The target was a nuclear transport factor 2 family protein from Flavobacteriales.

Target sequence: MKHLFIFCFIAISWLARAQVESNSILYKTILSKDSLLFNIGFNTCDISQFEALLSEQFEFFHDKSGISDRKKFLSDLKNGLCKSPETYQSRRELITEKTQVFPLYENGELYGAIQYGEHRFYEKMEGKAEQFASTAKFTHVWIIENGKWKLRSGLSYDHQK

Starting binder sequence: MMTVEEMMEEVKEFVEGVADGELSKEEIKEELKIIRQELEDMSTDDLEEVLDRLLELKDEYSGEAHRVARKVIRAIMIGILRKLAQAIFE

In silico complex, binder last:
């Protein structure tokens, strides 16, 4: 008889998220860096974007292929995937509506941000049309280093084909 | 799980069948499809080993058999590149 009131109070408690609004300066800044890294860097094999944006202490955690440091990650791009773009290309598409950005503070001063999101990958093999390859969840840790945003850590997980 | 030796044996039999005129155009297409599927289950290290062996082996054949061997080599190269993409972000 009175269970409806309990339901209403429980529903209100669902909404506690610390993410910033999509029109905030921080959100736009992180999405701009994401675009440089992927729309320019990954999608066109412009390695210089990764060289500029990856922290010297960068680490990448993949749920199926393990851990890469900055040196290995750049080598796999430059000497592997991006060496033969005429044979095989990968394209990343951000699922923008699922992107969340969370500020990181120390003593009230912004020092970084966590970007949580999901993205799709497409592949193009020589002589074939581009096709869907996978989706994944990701977490990117962006840190301000000497006044510049750098990607300190990338986590890629829950890959679905 | 396909091993290096199993894949090499399958590819050798395939290419020799082409060289001997034993396979129709349709049978060649179907076998290439099967091989592409089997390559997906092989590790990058095993694919690189098969690639190295096929690069040497292909020169033992001419004509259509050589062209078919090169199609298998291309499929292996694509498989390696796909696995690298998956190891990076994909």
């Amino acid at each position: 008889m009175k269970h409806l009131f309990i339901f209403c109070f429980i529903a209100i408690s669902w909404l506690a998220r610390a993410q910033v609004e999509s029109n905030s300066i921080l959100y736009k800044t992180i999405l701009s860096k994401d675009s440089l890294l992927f729309n320019i860097g990954f999608n066109t094999c412009d390695i210089s974007q990764f060289e500029a944006l990856l922290s010297e202490q960068f680490e990448f955690f993949h749920d199926k292929s393990g851990i890469s440091d900055r040196k290995k990650f750049l080598s796999d791009l430059k000497n592997g995937l991006c060496k033969s773009p005429e044979t095989y290309q990968s394209r990343r598409e951000l699922i923008t509506e699922k992107t969340q950005v969370f500020p990181l503070y120390e003593n009230g001063e912004l020092y970084g941000a966590i970007q949580y999101g999901e993205h799709r990958f497409y592949e193009k093999m020589e002589g074939k049309a581009e096709q869907f390859a996978s989706t994944a969840k990701f977490t990117h840790v962006w840190i301000i280093e000497n006044g510049k945003w750098k990607l300190r850590s990338g986590l890629s997980y829950d890959h679905q084909k | 799980m396909m091993t290096v030796e199993e894949m090499m044996e399958e590819v050798k039999e395939f290419v020799e069948g082409v060289a001997d005129g034993e396979l129709s155009k349709e049978e060649i297409k179907e076998e290439l499809k099967i091989i592409r599927q089997e390559l997906e289950d092989m590790s990058t290290d095993d694919l690189e080993e098969v690639l190295d062996r096929l690069l040497e082996l292909k020169d033992e054949y001419s004509g259509e058999a050589h062209r078919v061997a090169r199609k298998v080599i291309r499929a292996i190269m694509i498989g390696i590149l796909r696995k690298l993409a998956q190891a990076i972000f994909e």

Nothing here was measured: the structures and all effects on binding are a structure prediction model's guesses, presumably reasonable ones.

The first candidate carried R82→Y, in the binder's fourth helix, where the arginine lay against target Y88 and formed a salt bridge with target E123. As a variant of the starting design, it was predicted to be a much weaker binder. The model could not place it reliably on the target. Tyrosine offers a broad surface but no positive charge, so losing the salt bridge was a likely cause.

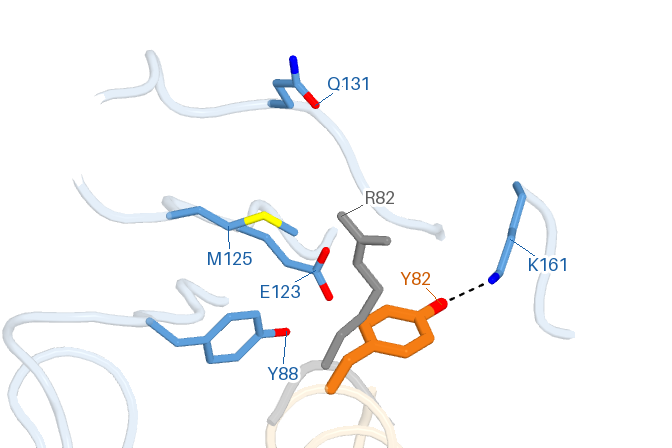
R82→Y near target Y88, E123 and M125, with the old side chain gray, the new one orange and target residues blue. Here and below, any dashes link polar atoms that lie close in one sampled model; the discussion ignores those that don't recur across predictions.

F89→Y added a hydroxyl near the end of the same helix. The phenylalanine sat in an aromatic pocket formed by target F38, F42, F50, F60, F73 and F121. This variant was predicted to bind about as strongly as the starting design. Tyrosine kept much of the pocket and hydrogen-bonded to target H140, but lost touch with F42 and F50. The polar gain may have offset the lost packing, and the mutation was not kept.

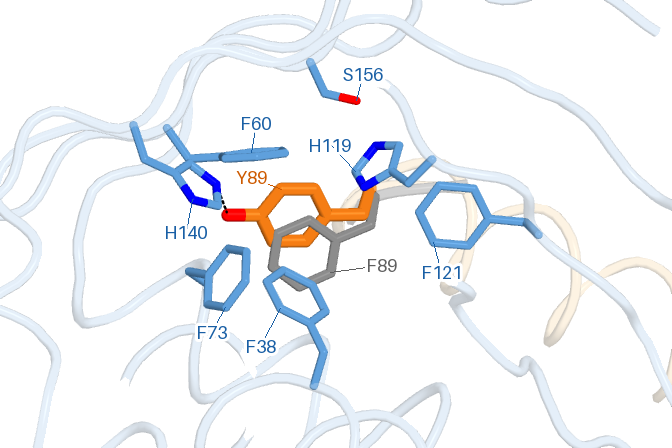
F89→Y among target F38, F60, F73, F121 and H140.

A87→S changed a fourth-helix alanine that only grazed target F60, H62 and S65. The modelled association seemed to hold, and the starting design remained the current lead. Serine gained a hydrogen bond to target D76, while binder I78, F89 and E90 each gave up some contact. A hydrogen bond at the rim may be worth little, since water can supply one too.

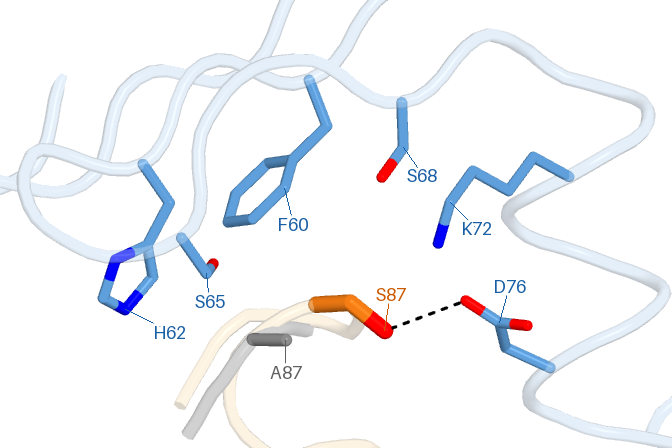
A87→S near target F60, H62, S65 and D76.

R82→W put a large aromatic ring in place of the arginine that met target Y88 and E123. The predicted verdict on binding was strongly unfavorable. No trustworthy complex emerged. As with tyrosine, extra ring surface apparently could not replace the charge pair.

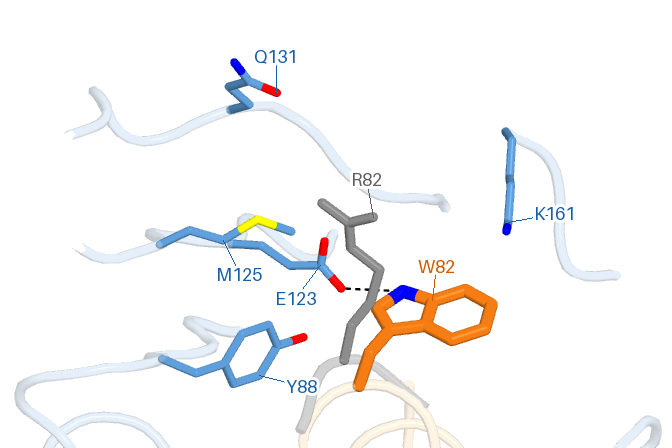
R82→W beside target Y88, E123 and M125.

R82→N exchanged that same arginine, with its contacts to target Y88 and E123, for a short polar side chain. The binder's computed hold loosened sharply, and its placement was again uncertain. Since a small amide fared as poorly as the rings, bulk alone could not explain these losses. Arginine's combination of reach and positive charge was the more likely requirement.

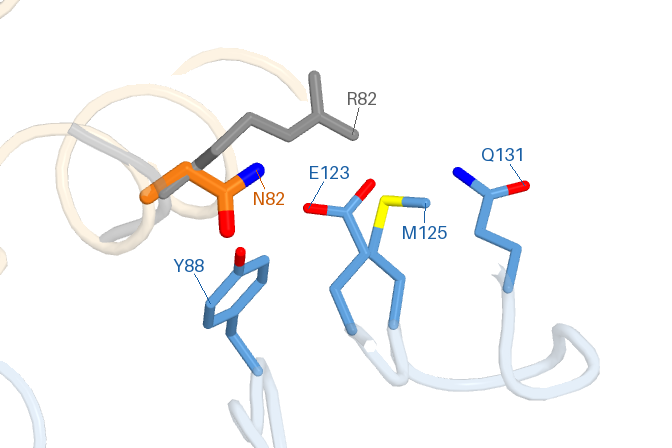
R82→N, overlaid on the earlier pose, with target Y88, E123 and M125.

A85→E replaced a small fourth-helix side chain that rested against target L81. The model judged the mutation highly detrimental and found no dependable binding arrangement. Alanine lets a helix sit close to a nonpolar surface, whereas glutamate needs both room and water. Either its size or its charge could have been responsible.

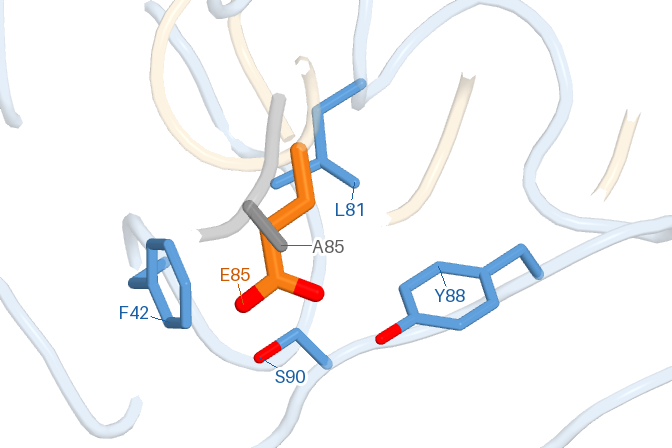
A85→E, overlaid on the earlier pose, with target F42, L81 and Y88.

I88→L rearranged the branching of a binder side chain nestled among target F42, F73, D76, L77 and L81. This variant was predicted to be a stronger binder and became the current lead. Leucine kept those neighbors except F42, and binder F89 lost a backbone hydrogen bond to target S156, so the contacts did not explain the gain. Leucine generally suits a helix better than isoleucine, which branches close to the backbone, and that may have helped.

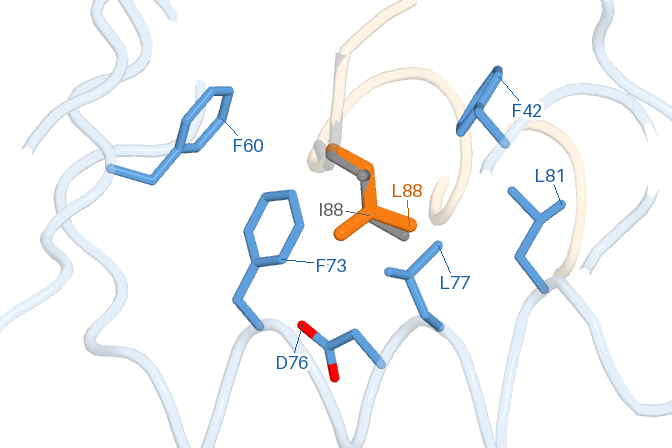
I88→L among target F42, F73, D76, L77 and L81.

F89→D, made on the new lead, substituted a short acid for the ring that filled the target's phenylalanine-lined pocket. The variant was predicted to bind less strongly than the current lead. The binder adopted a different pose, with the aspartate against target Y157 and outside the pocket. Burying a charge among nonpolar rings is costly, which probably favored the rearrangement.

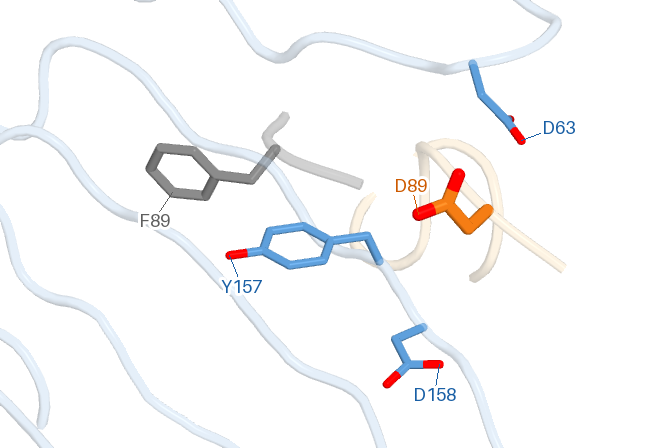
F89→D near target D63, Y157 and D158, with the old binder overlaid on the new pose.

L84→F enlarged a fourth-helix residue whose only target partner was G80. The predicted association seemed to improve, and this candidate, which also carried I88→L, became the current lead. The ring spread across target D76, G80 and L81. Elsewhere, binder L81 reached target S84, binder L88 regained target F42, and the backbone of binder Q86 hydrogen-bonded to target S65. Glycine has no side chain, so it leaves an open patch on the target helix that a flat ring could plausibly cover better than leucine.

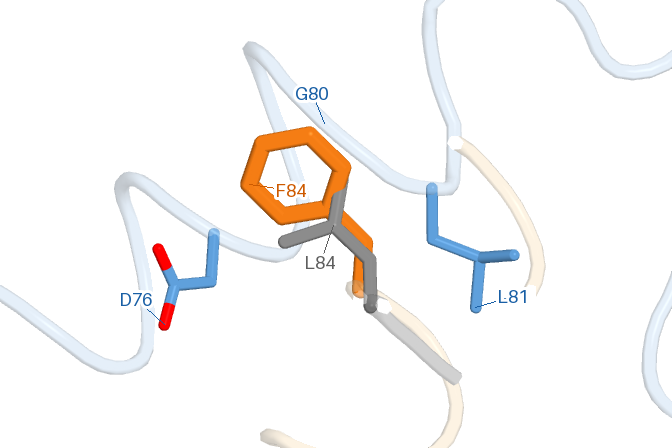
L84→F beside target D76, G80 and L81.

L81→Q made a fourth-helix position polar where the binder's leucine had touched target L81, S84, T87 and Y88. The computed verdict was neutral, and the lead was unchanged. Glutamine still lay against S84 and Y88, and it hydrogen-bonded to T87 and the backbone of target L81 and S84, while neighboring contacts shifted. This partly polar site seemed able to trade hydrophobic contact for hydrogen bonds.

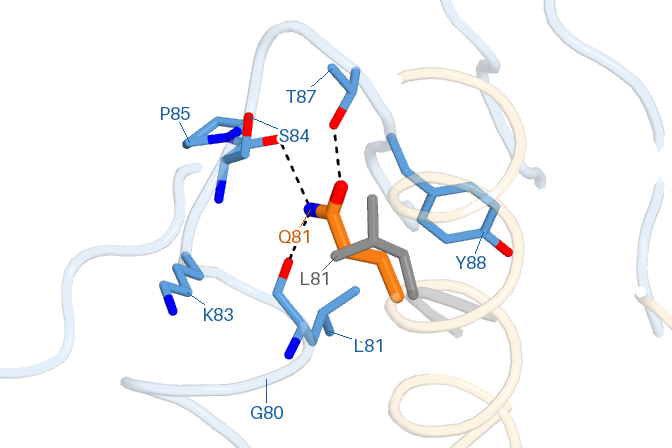
L81→Q near target L81, S84, T87 and Y88.

F89→D was then tried on the lead containing L84→F/I88→L, where the phenylalanine still occupied the target's aromatic pocket. The modelled hold loosened greatly. The pose changed again, leaving the aspartate just brushing target K161. The added ring at binder position 84 apparently could not compensate for losing the one in the pocket.

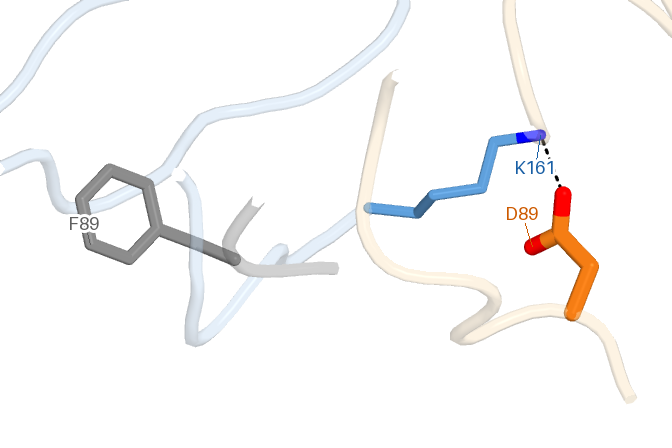
F89→D near target K161, with the old binder overlaid on the new pose.

F89→K put a long, positively charged side chain in place of that same pocket-filling ring. The predicted effect was severely detrimental, with no reliable placement of the binder. Lysine has a hydrocarbon stem, but its tip needs water or an acidic partner. Together with the aspartate results, this suggested that the pocket disfavored charge of either sign.

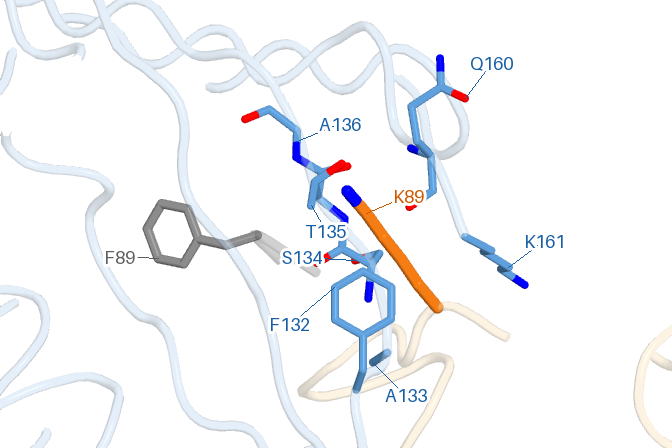
F89→K, overlaid on the earlier pose, with target A133, S134 and K161.

E90→R reversed the side-chain charge of the binder's C-terminal residue, just beyond the helix. The glutamate hydrogen-bonded to target Y88 and S90 and touched F121 and A133, but lay close to the similarly charged target E123. The variant was predicted to be about as effective a binder as the current lead and was not adopted. Arginine formed a salt bridge with E123 and kept the Y88 hydrogen bond, but lost the one to S90. Better charge pairing may have been cancelled by a poorer fit.

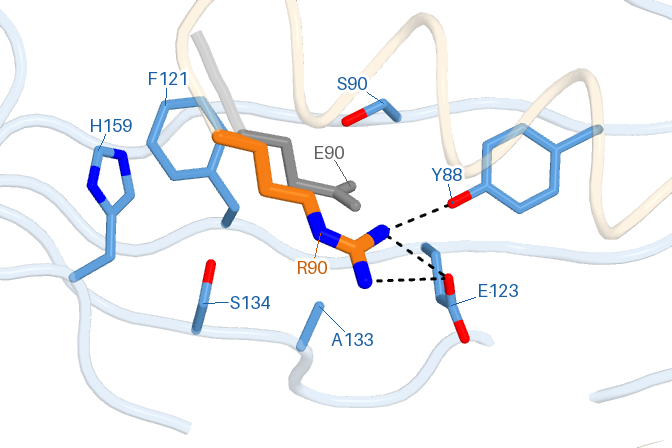
E90→R among target Y88, S90, F121, E123 and A133.

L88→E introduced an acid where the binder's leucine contacted target F42, F73, D76, L77 and L81. The variant was predicted to bind far less strongly than the current lead, and the model could not settle on a complex. Glutamate would have faced mostly nonpolar neighbors and the negative charge of D76, a likely double penalty.

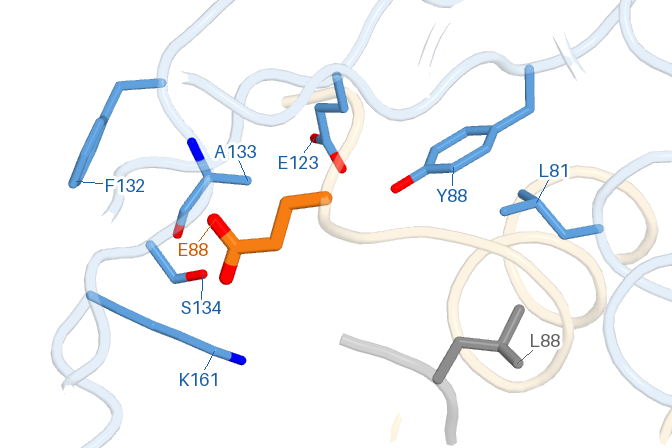
L88→E, overlaid on the earlier pose, with target L81, Y88 and E123.

R74→T changed an arginine earlier in the fourth helix that had no consistent contact with the target. The predicted association seemed to deteriorate badly, leaving no credible pose. The lead's contacts did not explain this. Threonine may have weakened the helix, or the arginine may have provided a fluctuating attraction to nearby target E126.

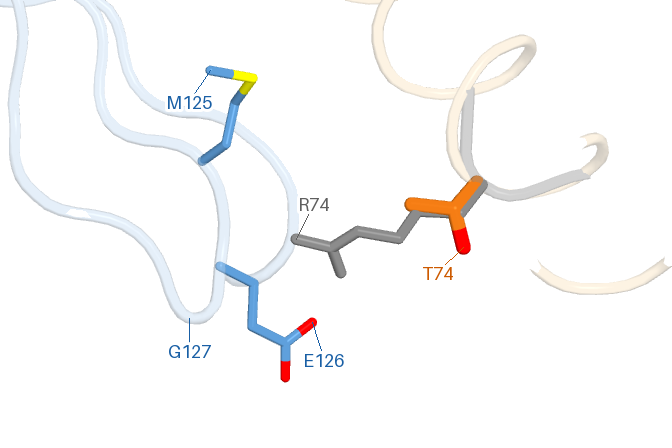
R74→T, overlaid on the earlier pose, with target M125, E126 and G127.

L81→F placed a ring where the binder's leucine met target L81, S84, T87 and Y88. The modelled verdict was unfavorable. Phenylalanine touched the same residues, but binder L88 lost target F42 and binder E90 lost its hydrogen bond to target Y88. Given that the slimmer glutamine was tolerated, the rigid ring may have nudged the helix out of position.

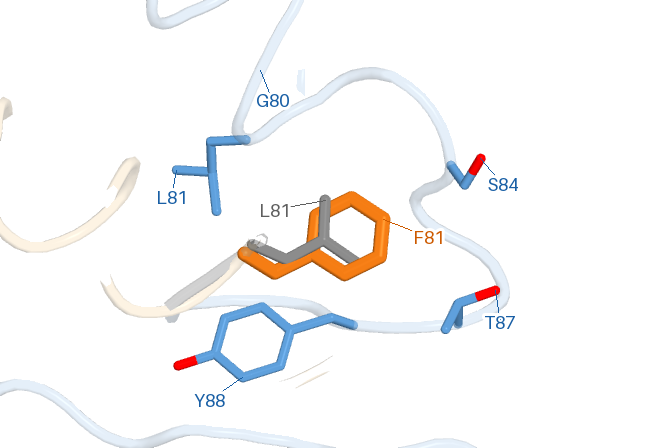
L81→F near target L81, S84, T87 and Y88.

F84→H substituted a smaller, more polar ring for the one covering target D76, G80 and L81. The predicted hold loosened. Histidine retained G80 and L81 but not D76. A backbone hydrogen bond to target S65 moved from binder Q86 to A87, and binder L88 lost target F42. Since leucine had also done less well than phenylalanine, this patch seemed to reward a surface that was both broad and nonpolar.

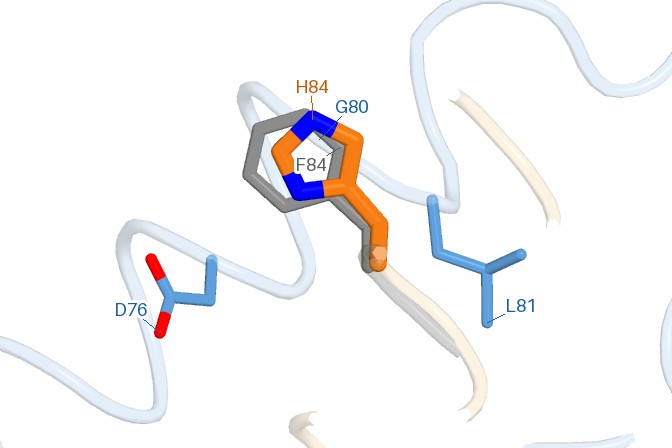
F84→H beside target D76, G80 and L81.

E90→Q neutralized the terminal glutamate side chain, which hydrogen-bonded to target Y88 and S90 and lay against F121 and A133, close to E123. The model judged it beneficial, and it became the current lead. Glutamine preserved those hydrogen bonds and the packing, and its backbone bonded to target S134 in place of H62, although binder Q86, L88 and F89 each lost some contact. It probably relieved repulsion from E123 while keeping glutamate's shape, which arginine had not done.

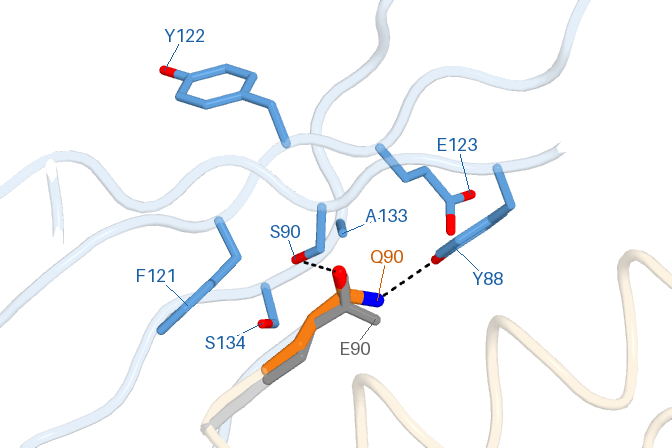
E90→Q among target Y88, S90, F121, E123 and S134.

The best design overall combined L84→F/I88→L/E90→Q. It was predicted to bind far better than the starting design, and its interface was modelled with confidence.

Final binder sequence: MMTVEEMMEEVKEFVEGVADGELSKEEIKEELKIIRQELEDMSTDDLEEVLDRLLELKDEYSGEAHRVARKVIRAIMIGILRKFAQALFQ

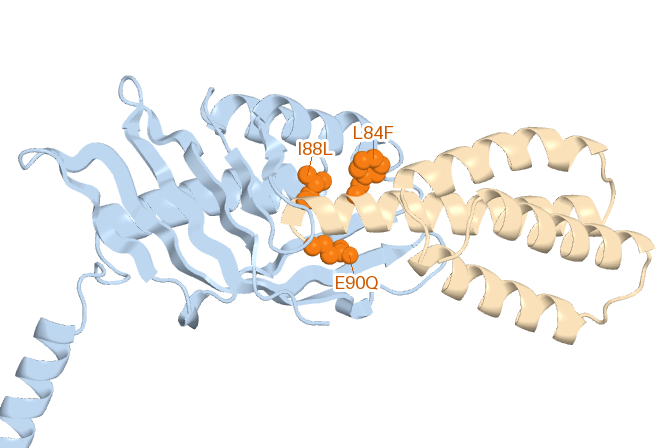
The final complex, with the target pale blue, the binder pale orange and the mutated side chains as orange spheres.

The predictions favored a binder that engaged this target through its fourth helix and C-terminus, anchored by an aromatic ring at position 89 in the pocket of target F38, F42, F50, F60, F73 and F121. Phenylalanine and tyrosine served about equally. Beside it, they favored leucine at binder position 88 against target F73 and L77, phenylalanine at 84 over target G80, and alanine over glutamate at 85 against target L81. Binder position 81 accepted leucine or glutamine, and 87 accepted alanine or serine. Binder I78 lay against target Y88 and M125 but was never varied.

At the polar edge, the predictions favored arginine at binder position 82, paired with target E123, and neutral glutamine at 90, hydrogen-bonded to target Y88 and S90. They also favored keeping binder R74, which formed a salt bridge with target E126 in the final model despite its earlier lack of steady contacts. The changes to avoid, on these predictions, were charge of either sign at binder position 89, an acid at 85 or 88, a bulky ring at 81, a smaller polar ring at 84, and loss of the arginines at 74 and 82.